Designing a minibinder against phosphoadenosine 5'-phosphosulfate reductase

The target was phosphoadenosine 5'-phosphosulfate reductase, an enzyme of sulfate assimilation.

Target sequence: MKSAASSETIGTTPGPTTGEDGEMTEAPEVMVPMAVQNELLEGRKLLEAMEPQQRLAWGLEQFGENFALTTSFGIQSAVLLHMLSTLPGGDAVRVIWIDTGYLPPETYSYAAQLTQQLRIRLVVSQSEMSPARMEALHGRLWESGRVEDLETYHRIRKVEPLERALNDLNTRCWASGVRRGQTDHRRSMTALDPIRERWSLRPLLEWTKRDVYYYMQENNLPQHPLFEQGYSTVGDWHSSGPDVGDLSGRDTRFGGLKQECGIHLPQEVNEGLMGEGI

The binder was a 69-residue minibinder.

Starting sequence: MEEMVERAAKLVLRAYKQGKISFPELFNKVLDIQYAAKTGDFAKIKRLFRDLPEDIRREMDEIVEEYRR

Folding the sequences together gives this model.
Amino acid sequence: MKSAASSETIGTTPGPTTGEDGEMTEAPEVMVPMAVQNELLEGRKLLEAMEPQQRLAWGLEQFGENFALTTSFGIQSAVLLHMLSTLPGGDAVRVIWIDTGYLPPETYSYAAQLTQQLRIRLVVSQSEMSPARMEALHGRLWESGRVEDLETYHRIRKVEPLERALNDLNTRCWASGVRRGQTDHRRSMTALDPIRERWSLRPLLEWTKRDVYYYMQENNLPQHPLFEQGYSTVGDWHSSGPDVGDLSGRDTRFGGLKQECGIHLPQEVNEGLMGEGI
Amino acid sequence: MEEMVERAAKLVLRAYKQGKISFPELFNKVLDIQYAAKTGDFAKIKRLFRDLPEDIRREMDEIVEEYRR
Repeated sequence: MKSAASSETIGTTPGPTTGEDGEMTEAPEVMVPMAVQNELLEGRKLLEAMEPQQRLAWGLEQFGENFALTTSFGIQSAVLLHMLSTLPGGDAVRVIWIDTGYLPPETYSYAAQLTQQLRIRLVVSQSEMSPARMEALHGRLWESGRVEDLETYHRIRKVEPLERALNDLNTRCWASGVRRGQTDHRRSMTALDPIRERWSLRPLLEWTKRDVYYYMQENNLPQHPLFEQGYSTVGDWHSSGPDVGDLSGRDTRFGGLKQECGIHLPQEVNEGLMGEGI
Repeated sequence: MEEMVERAAKLVLRAYKQGKISFPELFNKVLDIQYAAKTGDFAKIKRLFRDLPEDIRREMDEIVEEYRR
């Protein structure tokens, strides 16, 4: 006789942190019960046949007030934000932005411009730990060169504020500008994946840099001011730079360090807010 | 264990196939069942079924009784 005696054992589970060994990835969507995996697959096939605007509309229709969008106000963020603004009911959708306290001034001004122009219903979330307190207690985590410090930085500045915002809004599905990209990767990302007891919707998953560029030109969307200075991605000021030689895109984040240790970063940080400009 | 979650997910799937709930309701209920099972909250599991057809609710009540022992 087998009993499924489940209890509040939250504090003792090694959990997702043990799945970041760099060999086989982490917390795959196999957390979804076997009984409904075929239906998930069929839903994914439906979404794969849709254009990005249709995927976004699907998310809003299916999740209503429990649907949110996340943004970084980066180089390519205007695309998904504009698509949202063109949908019936899109003006009611909450758009979550994580203010790390380390963003360039240009990102703050760009966020204000886009928010006003597109009439975004913006929700700004910040760490409970100010930048000054974090630096006093932990130092300048971004400067140490150690992966563990970068993970701590991202947890404090991005992951925890994101989780709090999702909880506060009772979000069941969030859409982001995540794109699969062309670099080597063994990821199994789909347009809709279960993550941390919520759904991640990725309307732009198959879009290329060319698709993004074309959309922005066709809709005359304002670009992040740092794009004109040669930035292909923008995050925090201390970890962003213009393209130099063979470094481009996300490779310029943290002076290239992020690419070397990107396989160790938490998946949810990579999906939503870290250099979302791509 | 996951056996109870699998059985409960099959019941929610049946309601979905009958057209009683939408696609996201199917997956939202299933995710909520998984979480409630982890915390041993059988009362919450039963509440998740209250808007489903009576025959499905009865089957879930029977499953809960099996695992509360």

The site on the target combined a loop stretch from P28 to V36, helical residues including E39, W58, Q62 and F63, and a patch around R172, E197 and W199. The binder faced it with its first two helices. Every structure and effect on binding here was a computed estimate, plausible but never measured.

1. The first candidate was N28K, in the binder's second helix, where asparagine rested against the target's R172. One would expect this variant to bind more weakly than the starting design. No reliable pose emerged, so its contacts were unknown, but a lysine beside an arginine may have brought charge repulsion.

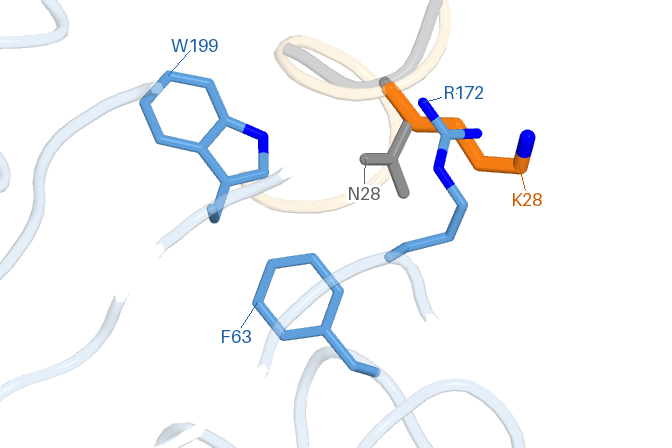
N28K laid onto the earlier pose near the target's F63, R172 and W199, with the old side chain gray, the new one orange and target residues blue. These views use one predicted model apiece and draw its polar contacts as dashes; only those that persist from model to model count as bonds in the text.

2. F23L replaced a second-helix ring that lay against the target's G43 and W58. Predicted affinity stayed about level with the starting design, which was kept. Leucine leaned on the target's E39 instead, while the binder's Q34 gained packing with the target's M31 and its F27 lost the target's V36. These shifts may have roughly cancelled.

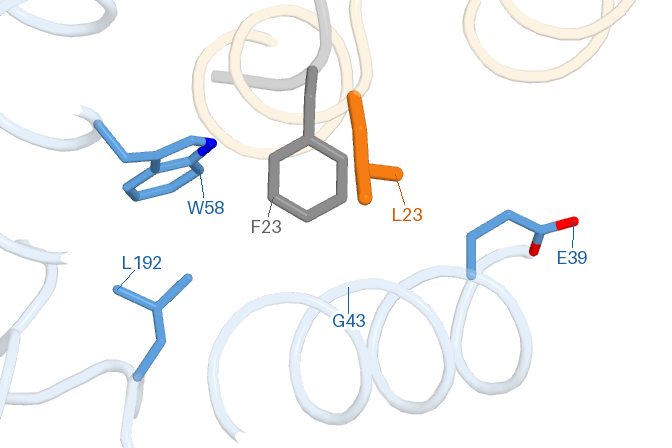
F23L with the target's E39, G43, W58 and L192.

3. S22Q altered the loop before the binder's second helix, where serine only grazed the target's Q62. This made for a worse predicted binder, with no dependable pose. Serine often caps the start of a helix, and glutamine does so poorly, so the cost may have arisen within the binder.

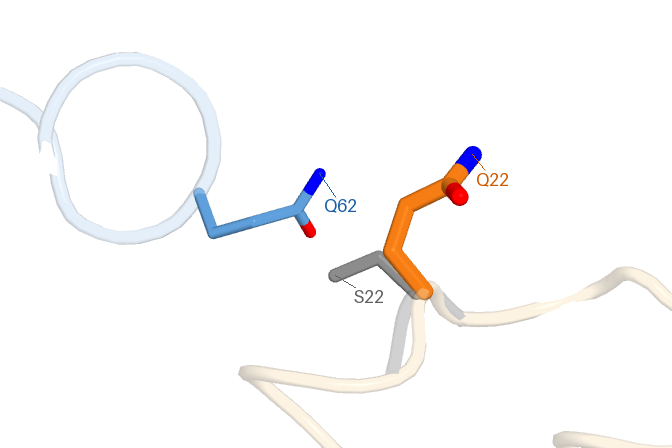
S22Q laid onto the earlier pose beside the target's Q62.

4. A36M enlarged a second-helix residue that had no consistent contact with the target. It left the binder weaker in the prediction, and its placement was uncertain. The contacts offered no explanation, though methionine might have crowded the binder's own fold.

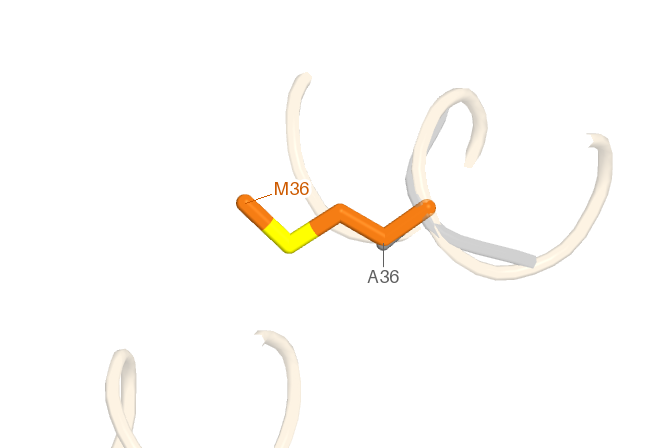
A36M laid onto the earlier pose, with no target residue near enough to draw.

5. F23Y+P24K changed neighbors at the start of the second helix, where F23 met the target's G43 and W58 and P24 met its Q62 and F63. Afterward, the binder was predicted to hold on about as tightly as the starting design, and the pair was not kept. The pose was different, however: Y23 lay against the target's E197, and K24 had no lasting partner. The tie therefore said little about how either residue suited the original site.

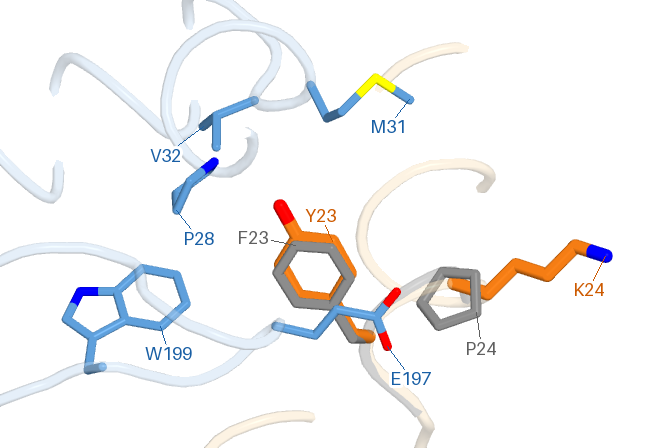
F23Y+P24K, with the old binder laid onto the new pose, near the target's P28, M31, V32, E197 and W199.

6. L26R+L31F replaced second-helix leucines that touched the target's E39 and W199, respectively. One would expect weaker binding than with the starting design. Although arginine could in principle pair with glutamate, and phenylalanine stack on tryptophan, no trustworthy pose appeared. Either larger side chain might have fitted badly, and their effects could not be separated.

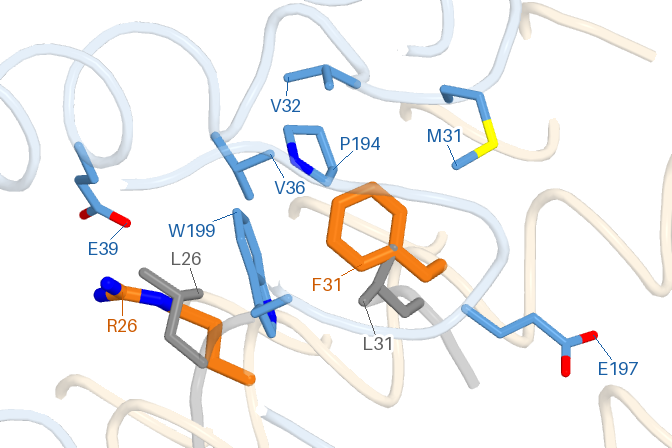
L26R+L31F with the target's M31, V32, V36, E39, P194, E197 and W199.

7. A9K changed a first-helix alanine that sat against the target's P33. Predicted affinity fell below that of the starting design, and the complex could not be placed with confidence. A long, charged side chain probably suited this close, nonpolar contact poorly.

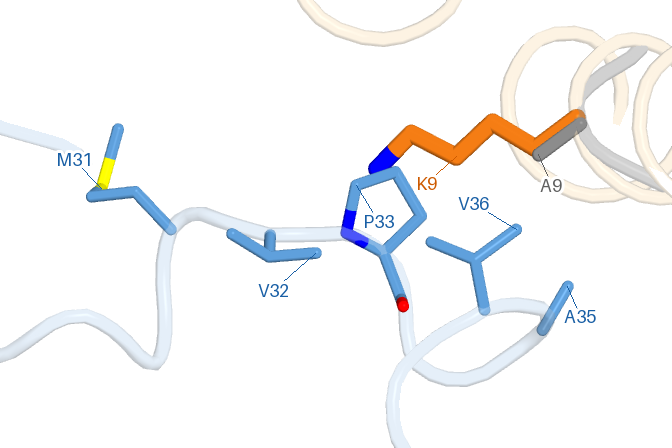
A9K laid onto the earlier pose near the target's M31, V32, P33, A35 and V36.

8. P24A replaced the proline that rested on the target's Q62 and F63. This made for a far better predicted binder, which became the best design so far. Alanine kept both contacts and added a backbone hydrogen bond to Q62, while the binder's L31 gained packing against the target's R198. Proline lacks a backbone amide hydrogen, so alanine plausibly supplied a donor while staying small enough to fit.

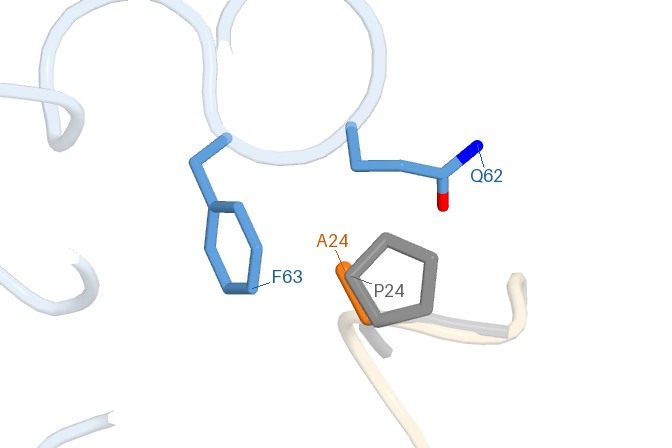
P24A with the target's Q62 and F63.

9. L13V+V30L was built on the P24A design. The binder's L13, in the first helix, touched the target's E39, and its V30, in the second, touched the target's P33 and V36. The pair left the binder far weaker in the prediction. Both new side chains settled on the target's V36, giving up E39 and P33. The binder's Y35 also lost the target's E197, although its N28 gained a hydrogen bond to the target's R172. Moving bulk between the helices apparently spoiled the fit, but neither replacement could be blamed alone.

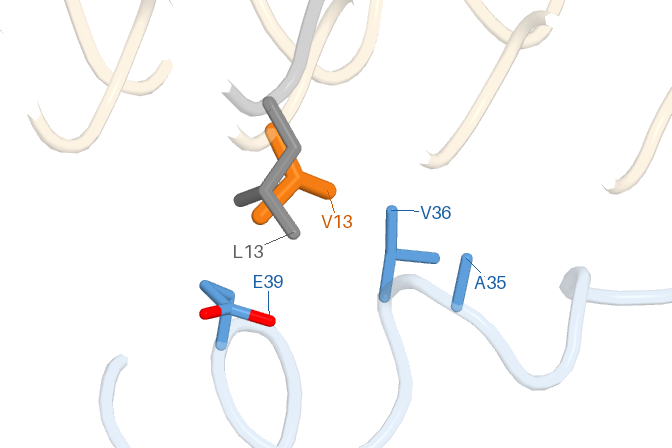
L13V with the target's A35, V36 and E39.

10. L13A+Q34I again shortened the leucine on the target's E39. It also replaced a second-helix glutamine that packed on the target's P33 and hydrogen-bonded to the backbone of its M31. The binder was then predicted to hold on more loosely than the best design so far. A13 only brushed the target's A35, V36 and E39, while I34 kept P33 but lost the hydrogen bond, which its side chain could not make. Either loss could have accounted for the decline.

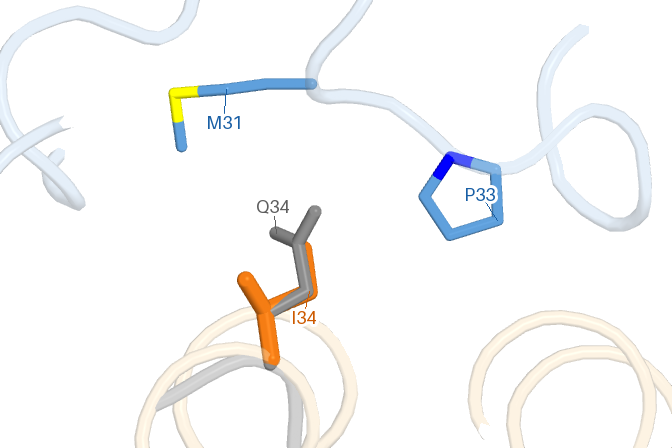
Q34I, with the old binder laid onto the new pose, beside the target's M31 and P33.

11. N28T+T39K changed the binder's asparagine beside the target's R172 and a second-helix threonine with no regular target contact. One would expect tighter binding than with the best design so far, and both replacements were carried forward. T28 still rested on R172, K39 found no steady partner, and the binder's Y35 gained packing against the target's V30. A compact, neutral threonine may have suited the arginine, and lysine may have favored the helix, but neither was tested alone.

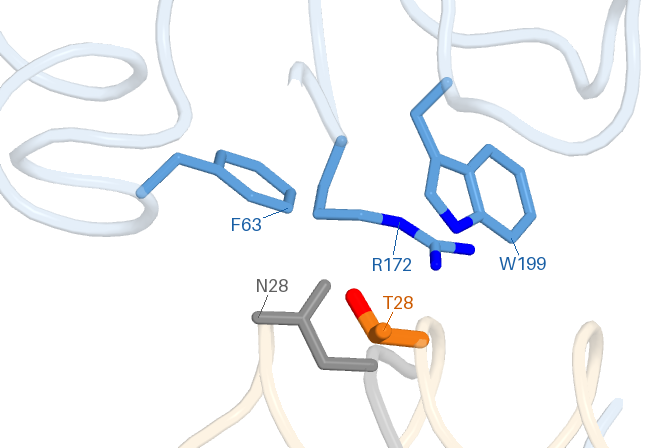
N28T with the target's F63, R172 and W199.

12. A24L enlarged the binder's alanine that packed on the target's Q62 and F63 and made the backbone hydrogen bond to Q62. Predicted affinity dropped far below that of the best design so far, with no convincing pose. Leucine also has an amide hydrogen, so the likely trouble was bulk that kept the backbone from approaching.

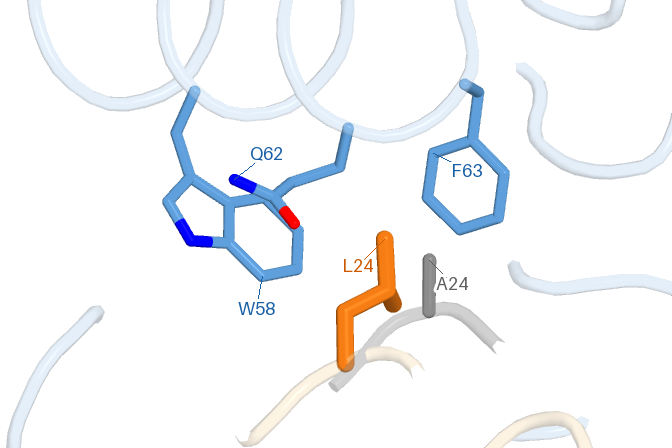
A24L with the target's W58, Q62 and F63.

13. V12L changed a first-helix valine that made no sustained contact with the target. It made for a better predicted binder and was kept. Leucine had no steady target contact either, but the binder's Y16 gained packing on the target's E39, and its Q34 on the target's P33. The effect was presumably indirect, perhaps through better internal packing or leucine's greater preference for helices.

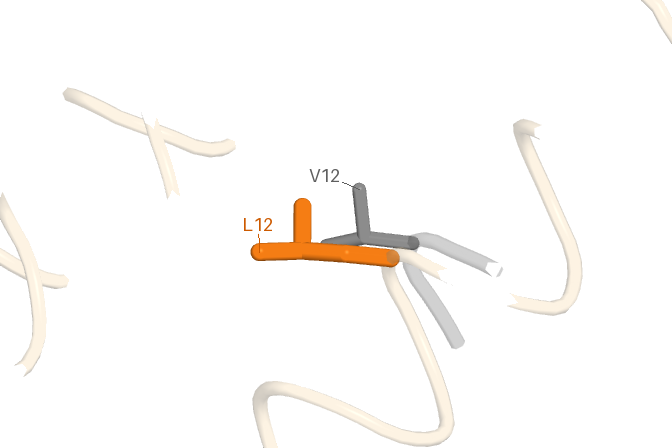
V12L, with no target residue near enough to draw.

14. A24L+F27L combined replacement of the alanine at the target's Q62 and F63 with that of a central second-helix ring. The binder's F27 touched the target's V36, E39, L40 and W199, and made a backbone hydrogen bond to W199. The pair left the binder far weaker, by prediction, than the best design so far. L24 kept its packing, L27 touched only W199, and both hydrogen bonds disappeared. The binder's F23 traded the target's L192 for E39, and its T28 lost the target's R172. The lost ring probably mattered, but A24L alone had already been very costly, so the share due to F27L was unclear.

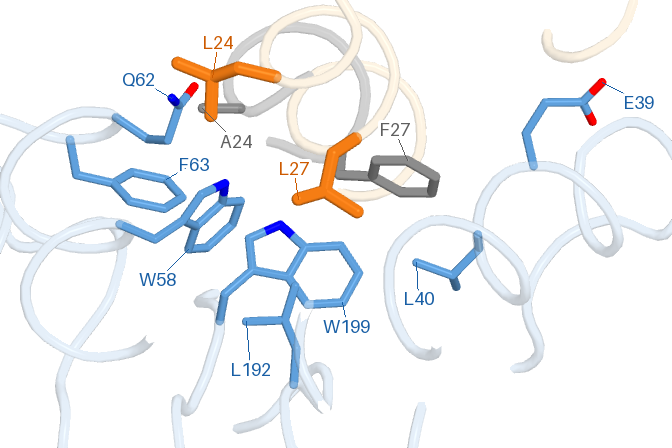
A24L+F27L with the target's E39, L40, W58, Q62, F63, L192 and W199.

The best design overall was candidate 13, carrying V12L+P24A+N28T+T39K. It had a confidently modelled interface and was predicted to bind far better than the start.

Final sequence: MEEMVERAAKLLLRAYKQGKISFAELFTKVLDIQYAAKKGDFAKIKRLFRDLPEDIRREMDEIVEEYRR

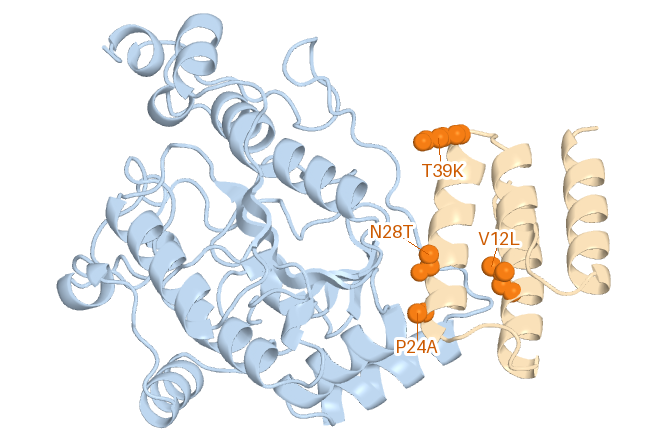
The final complex, with the target pale blue, the binder pale orange and side chains that differ from the start as orange spheres.

The predictions favored a nonpolar center on the binder's second helix: F27 against the target's V36, L40 and W199, L31 against its P194, R198 and W199, and V30 against its P33 and V36. The binder's F23 covered the target's G43, W58 and L192, though leucine was tolerated there. The clearest preference was at binder position 24, for a small residue whose backbone could bond to the target's Q62. Along the first helix, the favored design kept a small A9 at the target's P33 and a full-length L13 at its E39, with L12 helping indirectly.

Polar contacts completed the modelled interface. The binder's E6 and Q34 bonded to the backbone of the target's loop, while its K17 and D32 formed salt bridges with the target's E39 and R172, respectively. A compact, neutral residue at binder position 28 appeared to suit R172. The predictions disfavored lysine at binder positions 9 and 28, proline or leucine at 24, glutamine at 22 and methionine at 36. Shortening L13 or F27, enlarging L26, V30 or L31, and removing the polar side chain of Q34 also looked unfavorable, though each was tried only alongside another replacement.